User: A glycine in a short loop between two helices lies at the center of the site on this target, a response regulator transcription factor from Micrococcales. The binder is an antibody Fv, numbered sequentially along each chain.

Target: MPSPAAAPAGVTEREWEVAQLIAQGLTNAEIAQQLYLSMPTIKTHTSRLFDKLGVTNRVQLAIRVLELSET

Starting design: VH: EVQLQQSGPELVKPGASVKMSCKASGYTFTAHQMHWVKQKPGQGLEWIGYIITFNGKTKYNEKFKGKATLTSDKSSSTAYMELSSLASEDSAVYYCARRRGPRGFDYWGQGTLVTVSA VL: NIMMTQSPSSLAVSAGEKVTMSCKSSQSLYDSDWKKNFLAWYQQKPGQSPKLLIYWASTRESGVPDRFTGSGSGTDFTLTISSVQAEDLAVYYCHQDEDGNTFGGGTKLEIK

The two are predicted to dock like this:
């Protein structure tokens, strides 16, 4: 299997890391534990990802990230 | 098609270690967590832990910390579990299972039987 | 740690009958980030690996017959089989992944 897909244009590496964990089904609490980030920081990244990837909810975000990762 | 192919049965002595494999195919290995589950004969399912395959980070059931070690190899799309200091209570079938986002364990391996005998 | 309690531990019914089994968690399984209950049901037939039936408490996995219905929210969940078939002989496990991962003890379904 190839390496993880690179971040889409306009998405930061930090945002993409959060996105990939969301796509794997983690809650914000689990992401905070895994990345040693605060809950406000994760919520900020999630909001930016919604805008940048053109989605309106977490389920849509996860599906979009999986599509980008599985091509 | 998605497949999880696990390594064959192991007969081991108490105190030894065993490392089993779970080879994934038919999907992007790094896009999904790999989980491991224990089932003693005639008993229920017990969650062991997971590995996040794109970054190698793990989470363990407290009962299995020090017993199980989860690793993976992205280049071969293979997840591994090593069980150490084996005792009779470790005799079981061990499953790998893929978690599809937040949607539960949608594919399971066929199981690896570990038998610990004196 | 979230405890999961299934009941009954076993039951036997005739083919065609309706079966209901219960799964209760010690804490709510509703996840505010995903807005879903992180409760799944698995079927394990003799000699086989578990098979996902239901996720998010009530969403049927692709290919699962519509006689299988998941319901409930929060801490109380139910799996219903509306007309049991011979091939439904299995142990049924509920599972939570809201906080850690916990399987219930299972409900063994036998067909008379």

How should I read the results for this site around Gly25?

Model: Every structure and outcome here is a prediction, with no measured affinity behind it. Each candidate is compared with the working design, the best one so far.

User: What happens with heavy-chain Y50R plus light-chain W34F?

Model: The pair scores about level and is not kept. In CDR-L1, Phe34 retains most of the tryptophan's contacts, with target Ile22, Gly25, Arg58 and Val59, but loses Ala62 and the hydrogen bond to the Leu26 backbone. In CDR-H2, Arg50 gives up the tyrosine's hydrogen bond to target Gln34. Heavy-chain Asn55 now bonds there, and heavy-chain Lys59 forms a salt bridge with target Glu30, perhaps offsetting the losses.

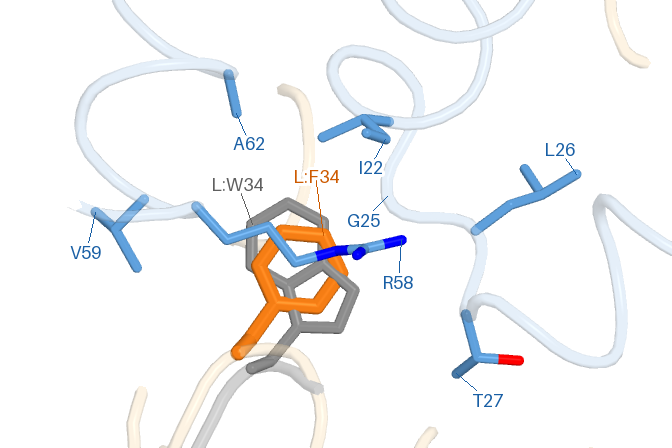
Light-chain W34F near Ile22, Gly25, Arg58 and Val59, with the old side chain gray, the new one orange and target residues blue. Here and below, any dashes link polar atoms that lie close in one sampled model; the text goes by what most predictions agree on, which may be fewer bonds.

User: And light-chain D33A with F38L?

Model: That candidate comes out far behind in the prediction, with no reliable placement on the target. Asp33 hydrogen-bonds to target Asn28 and rests against Arg58, while Phe38 only grazes Gly25 and Thr27. Losing the carboxylate is a plausible cause, though the two replacements are not separated.

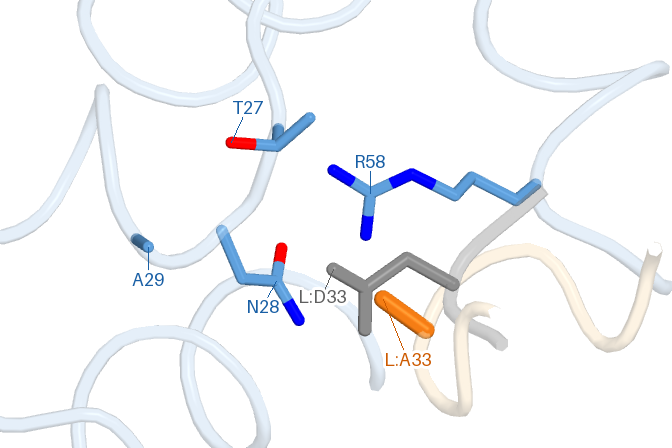
Light-chain D33A beside target Asn28 and Arg58.

User: How does heavy-chain H32V fare?

Model: It scores below the working design. This CDR-H1 histidine brushes target Gln24, Leu66 and Glu70, whereas the smaller valine reaches only Gln24. Such faint contacts do not clearly explain the drop.

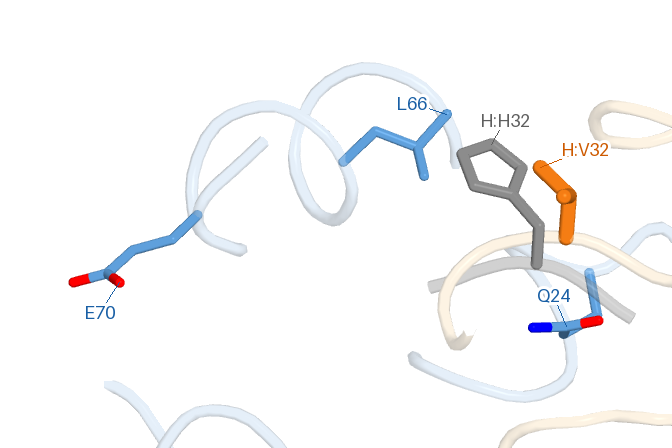
Heavy-chain H32V with target Gln24, Leu66 and Glu70.

User: What about light-chain D97N and E98M?

Model: Together they come out ahead in the prediction, and both enter the working design. In CDR-L3, position 97 makes no lasting target contact either way, while Met98 skims target Glu30 as well as the Thr27 that glutamate touched. Light-chain Asp33 loses its bond to the Asn28 backbone. Removing negative charge near Glu30 may help, but neither replacement can be credited alone.

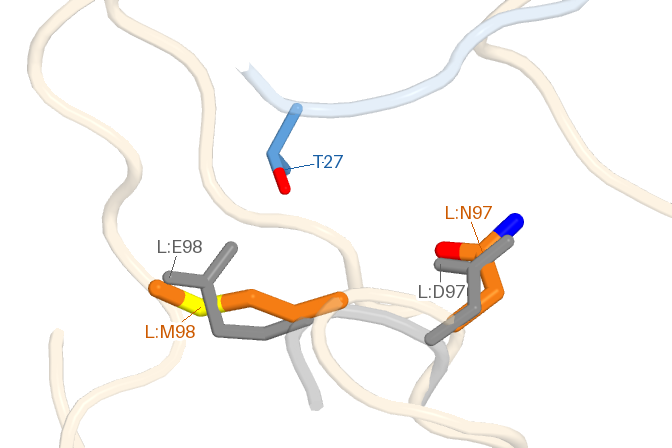
Light-chain D97N and E98M near target Thr27.

User: Where do heavy-chain R99H and light-chain D31N land?

Model: Far below the working design, and the complex becomes uncertain. Arg99, in CDR-H3, hydrogen-bonds to the backbone of target Gly25, which the shorter histidine may not reach. Asp31 lies against target Thr27, so its replacement could also contribute.

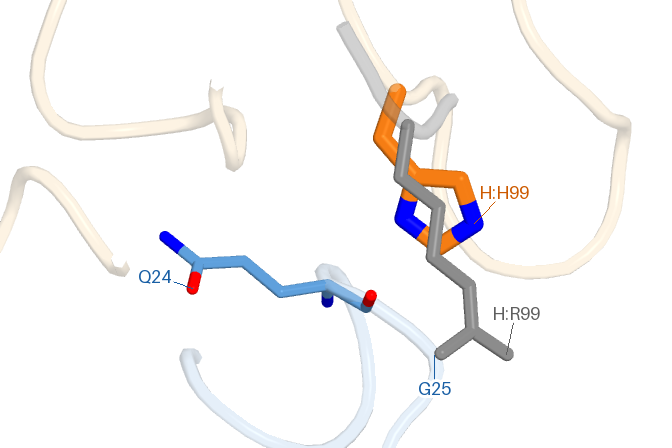
Heavy-chain R99H near target Gln24 and Gly25.

User: What do heavy-chain Q33Y and T58R do?

Model: They come out far behind in the prediction, leaving no trustworthy binding mode. Gln33 sits against target Gln24 and hydrogen-bonds to its backbone, while Thr58 has only a glancing contact with target Gln34. A bulky ring might crowd the loop, although the arginine cannot be ruled out.

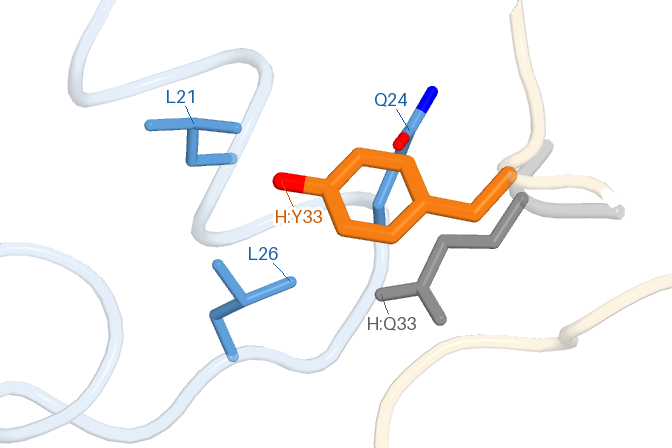
Heavy-chain Q33Y, overlaid on the earlier design's pose, with target Leu21, Gln24 and Leu26.

User: How about heavy-chain P102E?

Model: This replacement scores below the working design. The CDR-H3 proline fits against target Gly25, whereas glutamate only grazes Gly25 and Val59. A compact, rigid ring probably suits that surface better than a flexible, charged side chain.

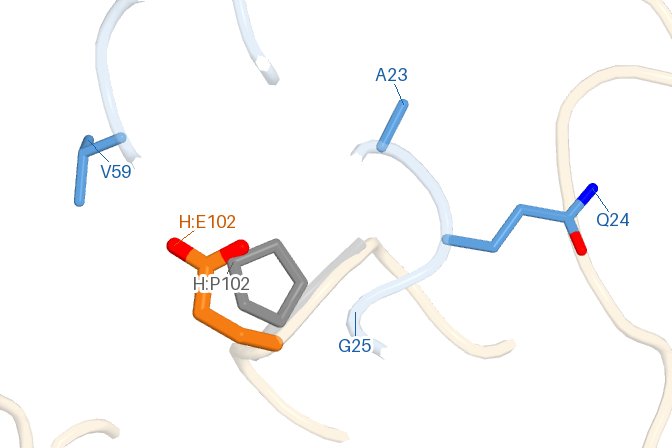
Heavy-chain P102E near target Gly25 and Val59.

User: What is the result for light-chain D33Y?

Model: It falls far behind in the prediction and cannot be placed with confidence. Tyrosine removes the small acidic group that bonds to target Asn28 beside the positively charged Arg58. Both the added bulk and the lost charge could matter.

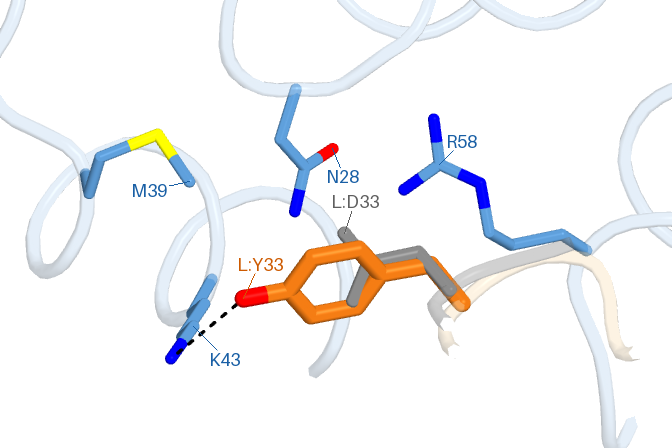
Light-chain D33Y with target Asn28 and Arg58.

User: And heavy-chain K57R?

Model: It scores about the same, so lysine stays. At this CDR-H2 position, either long, basic side chain lies along target Gln34 and hydrogen-bonds to its backbone.

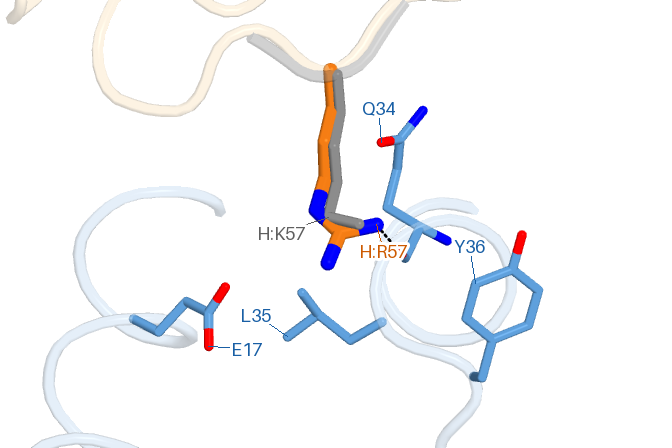
Heavy-chain K57R near target Gln34, Leu35 and Tyr36.

User: What does heavy-chain G101H do?

Model: It comes out ahead in the prediction and joins the working design. The CDR-H3 glycine hardly meets target Ala23, Gln24 and Gly25, while the histidine ring settles against Ala23 and Ala62, probably covering exposed nonpolar surface. Hydrogen bonds rearrange too: heavy-chain Arg99 switches from the Gly25 backbone to that of Gln24, heavy-chain Gln33 loses its bond there, and heavy-chain Arg103 takes over at Gly25.

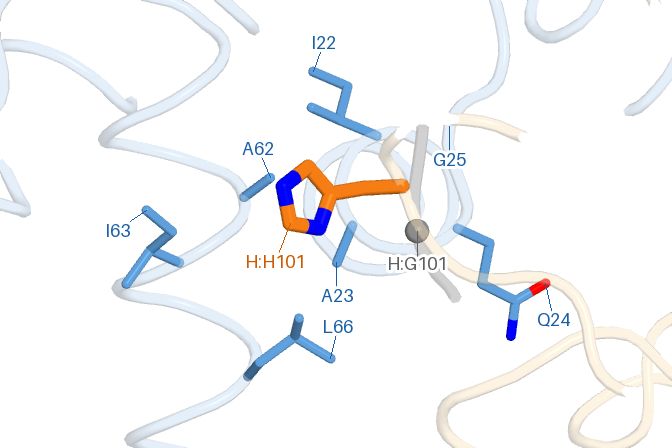
Heavy-chain G101H with target Ala23, Ala62 and Leu66.

User: What about its neighbor, heavy-chain R100S?

Model: This candidate scores above the working design and replaces it. Arginine and serine both make only slight contact with target Gln24. Elsewhere, heavy-chain Phe54 gains target Pro2 and heavy-chain His101 leaves Ala23. The benefit may be indirect, through the shape of CDR-H3.

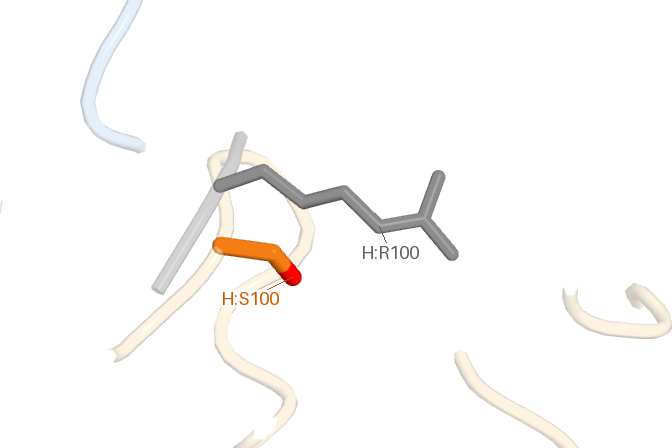
Heavy-chain R100S, with no target residue close enough to be drawn.

User: How does heavy-chain R99E compare?

Model: It comes out far behind in the prediction, without a dependable docked structure. Arg99 donates a hydrogen bond to the backbone of target Gln24. Glutamate is shorter, carries the opposite charge and cannot donate that bond, which likely unsettles the central loop contact.

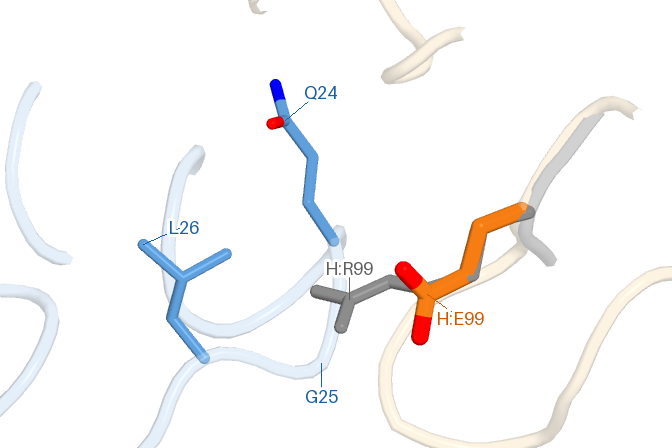
Heavy-chain R99E, overlaid on the earlier design's pose, with target Gln24, Gly25 and Leu26.

User: And heavy-chain S100Q with light-chain W34D?

Model: The pair scores far below the working design, and its position on the target is unresolved. Ser100 only brushes target Gln24, but Trp34 covers Ile22, Gly25, Arg58, Val59 and Ala62 and bonds to the Gly25 and Leu26 backbone. A small, charged aspartate seems a poor match for that largely nonpolar patch, though the glutamine may also hurt.

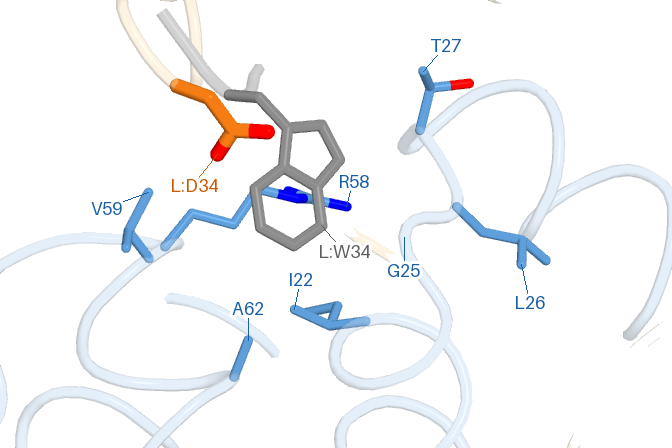
Light-chain W34D, overlaid on the earlier design's pose, with target Ile22, Gly25, Arg58 and Val59.

User: What happens with heavy-chain H101G?

Model: The reversal comes out behind in the prediction. His101 now rests against target Leu66, a contact glycine gives up. The binder shifts, and although heavy-chain Gln33 regains its bond to target Gln24, heavy-chain Arg99 and Arg103 lose theirs to the target backbone. The ring appears to help hold CDR-H3 in place.

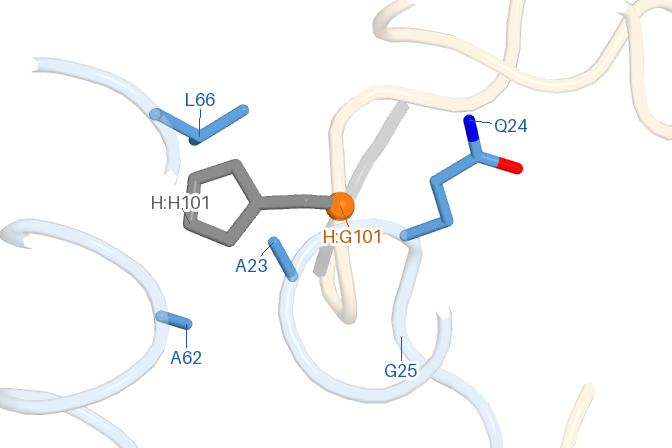
Heavy-chain H101G near target Ala23, Ala62 and Leu66.

User: What about heavy-chain S100A?

Model: It scores far below the working design. Serine's own contact with target Gln24 is faint and alanine has no lasting one, so direct contact cannot explain the size of the drop. However, heavy-chain Phe54 loses target Pro2, and heavy-chain Arg99 and light-chain Trp34 lose their backbone bonds to Gln24 and Gly25, respectively. The small hydroxyl group may support the loop's conformation.

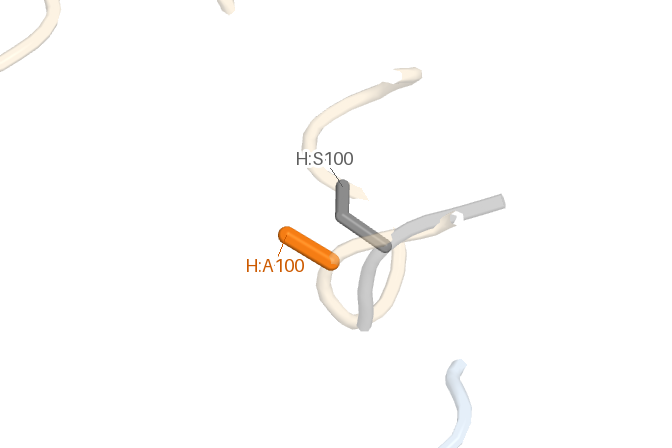
Heavy-chain S100A, with no target residue near enough to be shown.

User: And light-chain D33F?

Model: Phenylalanine puts the candidate far behind in the prediction, with no credible placement. Its ring cannot reproduce the aspartate's hydrogen bonds to the side chain and backbone of target Asn28. Like alanine and tyrosine, it also lacks a negative charge beside Arg58.

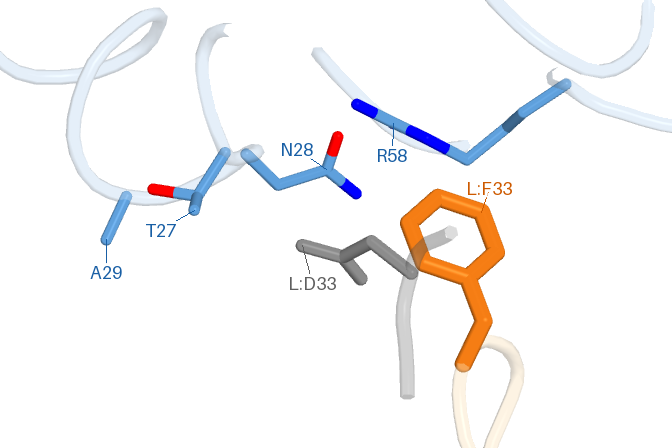
Light-chain D33F beside target Thr27, Asn28 and Arg58.

User: Which design is best overall, and what does this target want?

Model: The best carries heavy-chain R100S and G101H with light-chain D97N and E98M. It scores far above the starting design, and its interface is predicted with confidence.

Final design: VH: EVQLQQSGPELVKPGASVKMSCKASGYTFTAHQMHWVKQKPGQGLEWIGYIITFNGKTKYNEKFKGKATLTSDKSSSTAYMELSSLASEDSAVYYCARRSHPRGFDYWGQGTLVTVSA VL: NIMMTQSPSSLAVSAGEKVTMSCKSSQSLYDSDWKKNFLAWYQQKPGQSPKLLIYWASTRESGVPDRFTGSGSGTDFTLTISSVQAEDLAVYYCHQNMDGNTFGGGTKLEIK

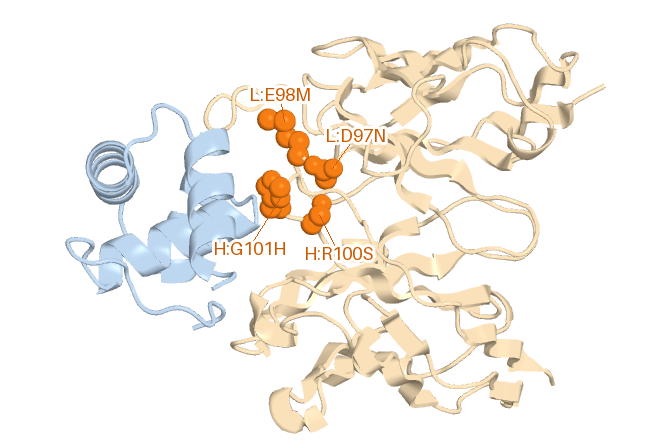
The final complex, with the target pale blue, the binder pale orange and side chains that differ from the start as orange spheres.

The predictions favor hydrogen-bond donors facing the exposed backbone of target Gln24 to Leu26, supplied by heavy-chain Arg99 and Arg103 and light-chain Trp34. Arg103 also forms a salt bridge with target Glu30. They favor a small acid at light-chain 33, beside target Asn28 and Arg58, and an aromatic ring at light-chain 34, over Ile22 and Val59. Heavy-chain Phe54 covers target Pro2 and Leu21, while light-chain Phe38 and Trp56 meet Thr27 and Val59.

In CDR-H3, the preferred residues are serine at 100, histidine at 101 and proline at 102. Light-chain 97 and 98 do better as a neutral pair, and heavy-chain 57 accepts lysine or arginine. The predictions argue against aromatic rings at light-chain 33, valine at heavy-chain 32, glutamate at heavy-chain 99 or 102, and trimming heavy-chain Ser100 to alanine or His101 to glycine.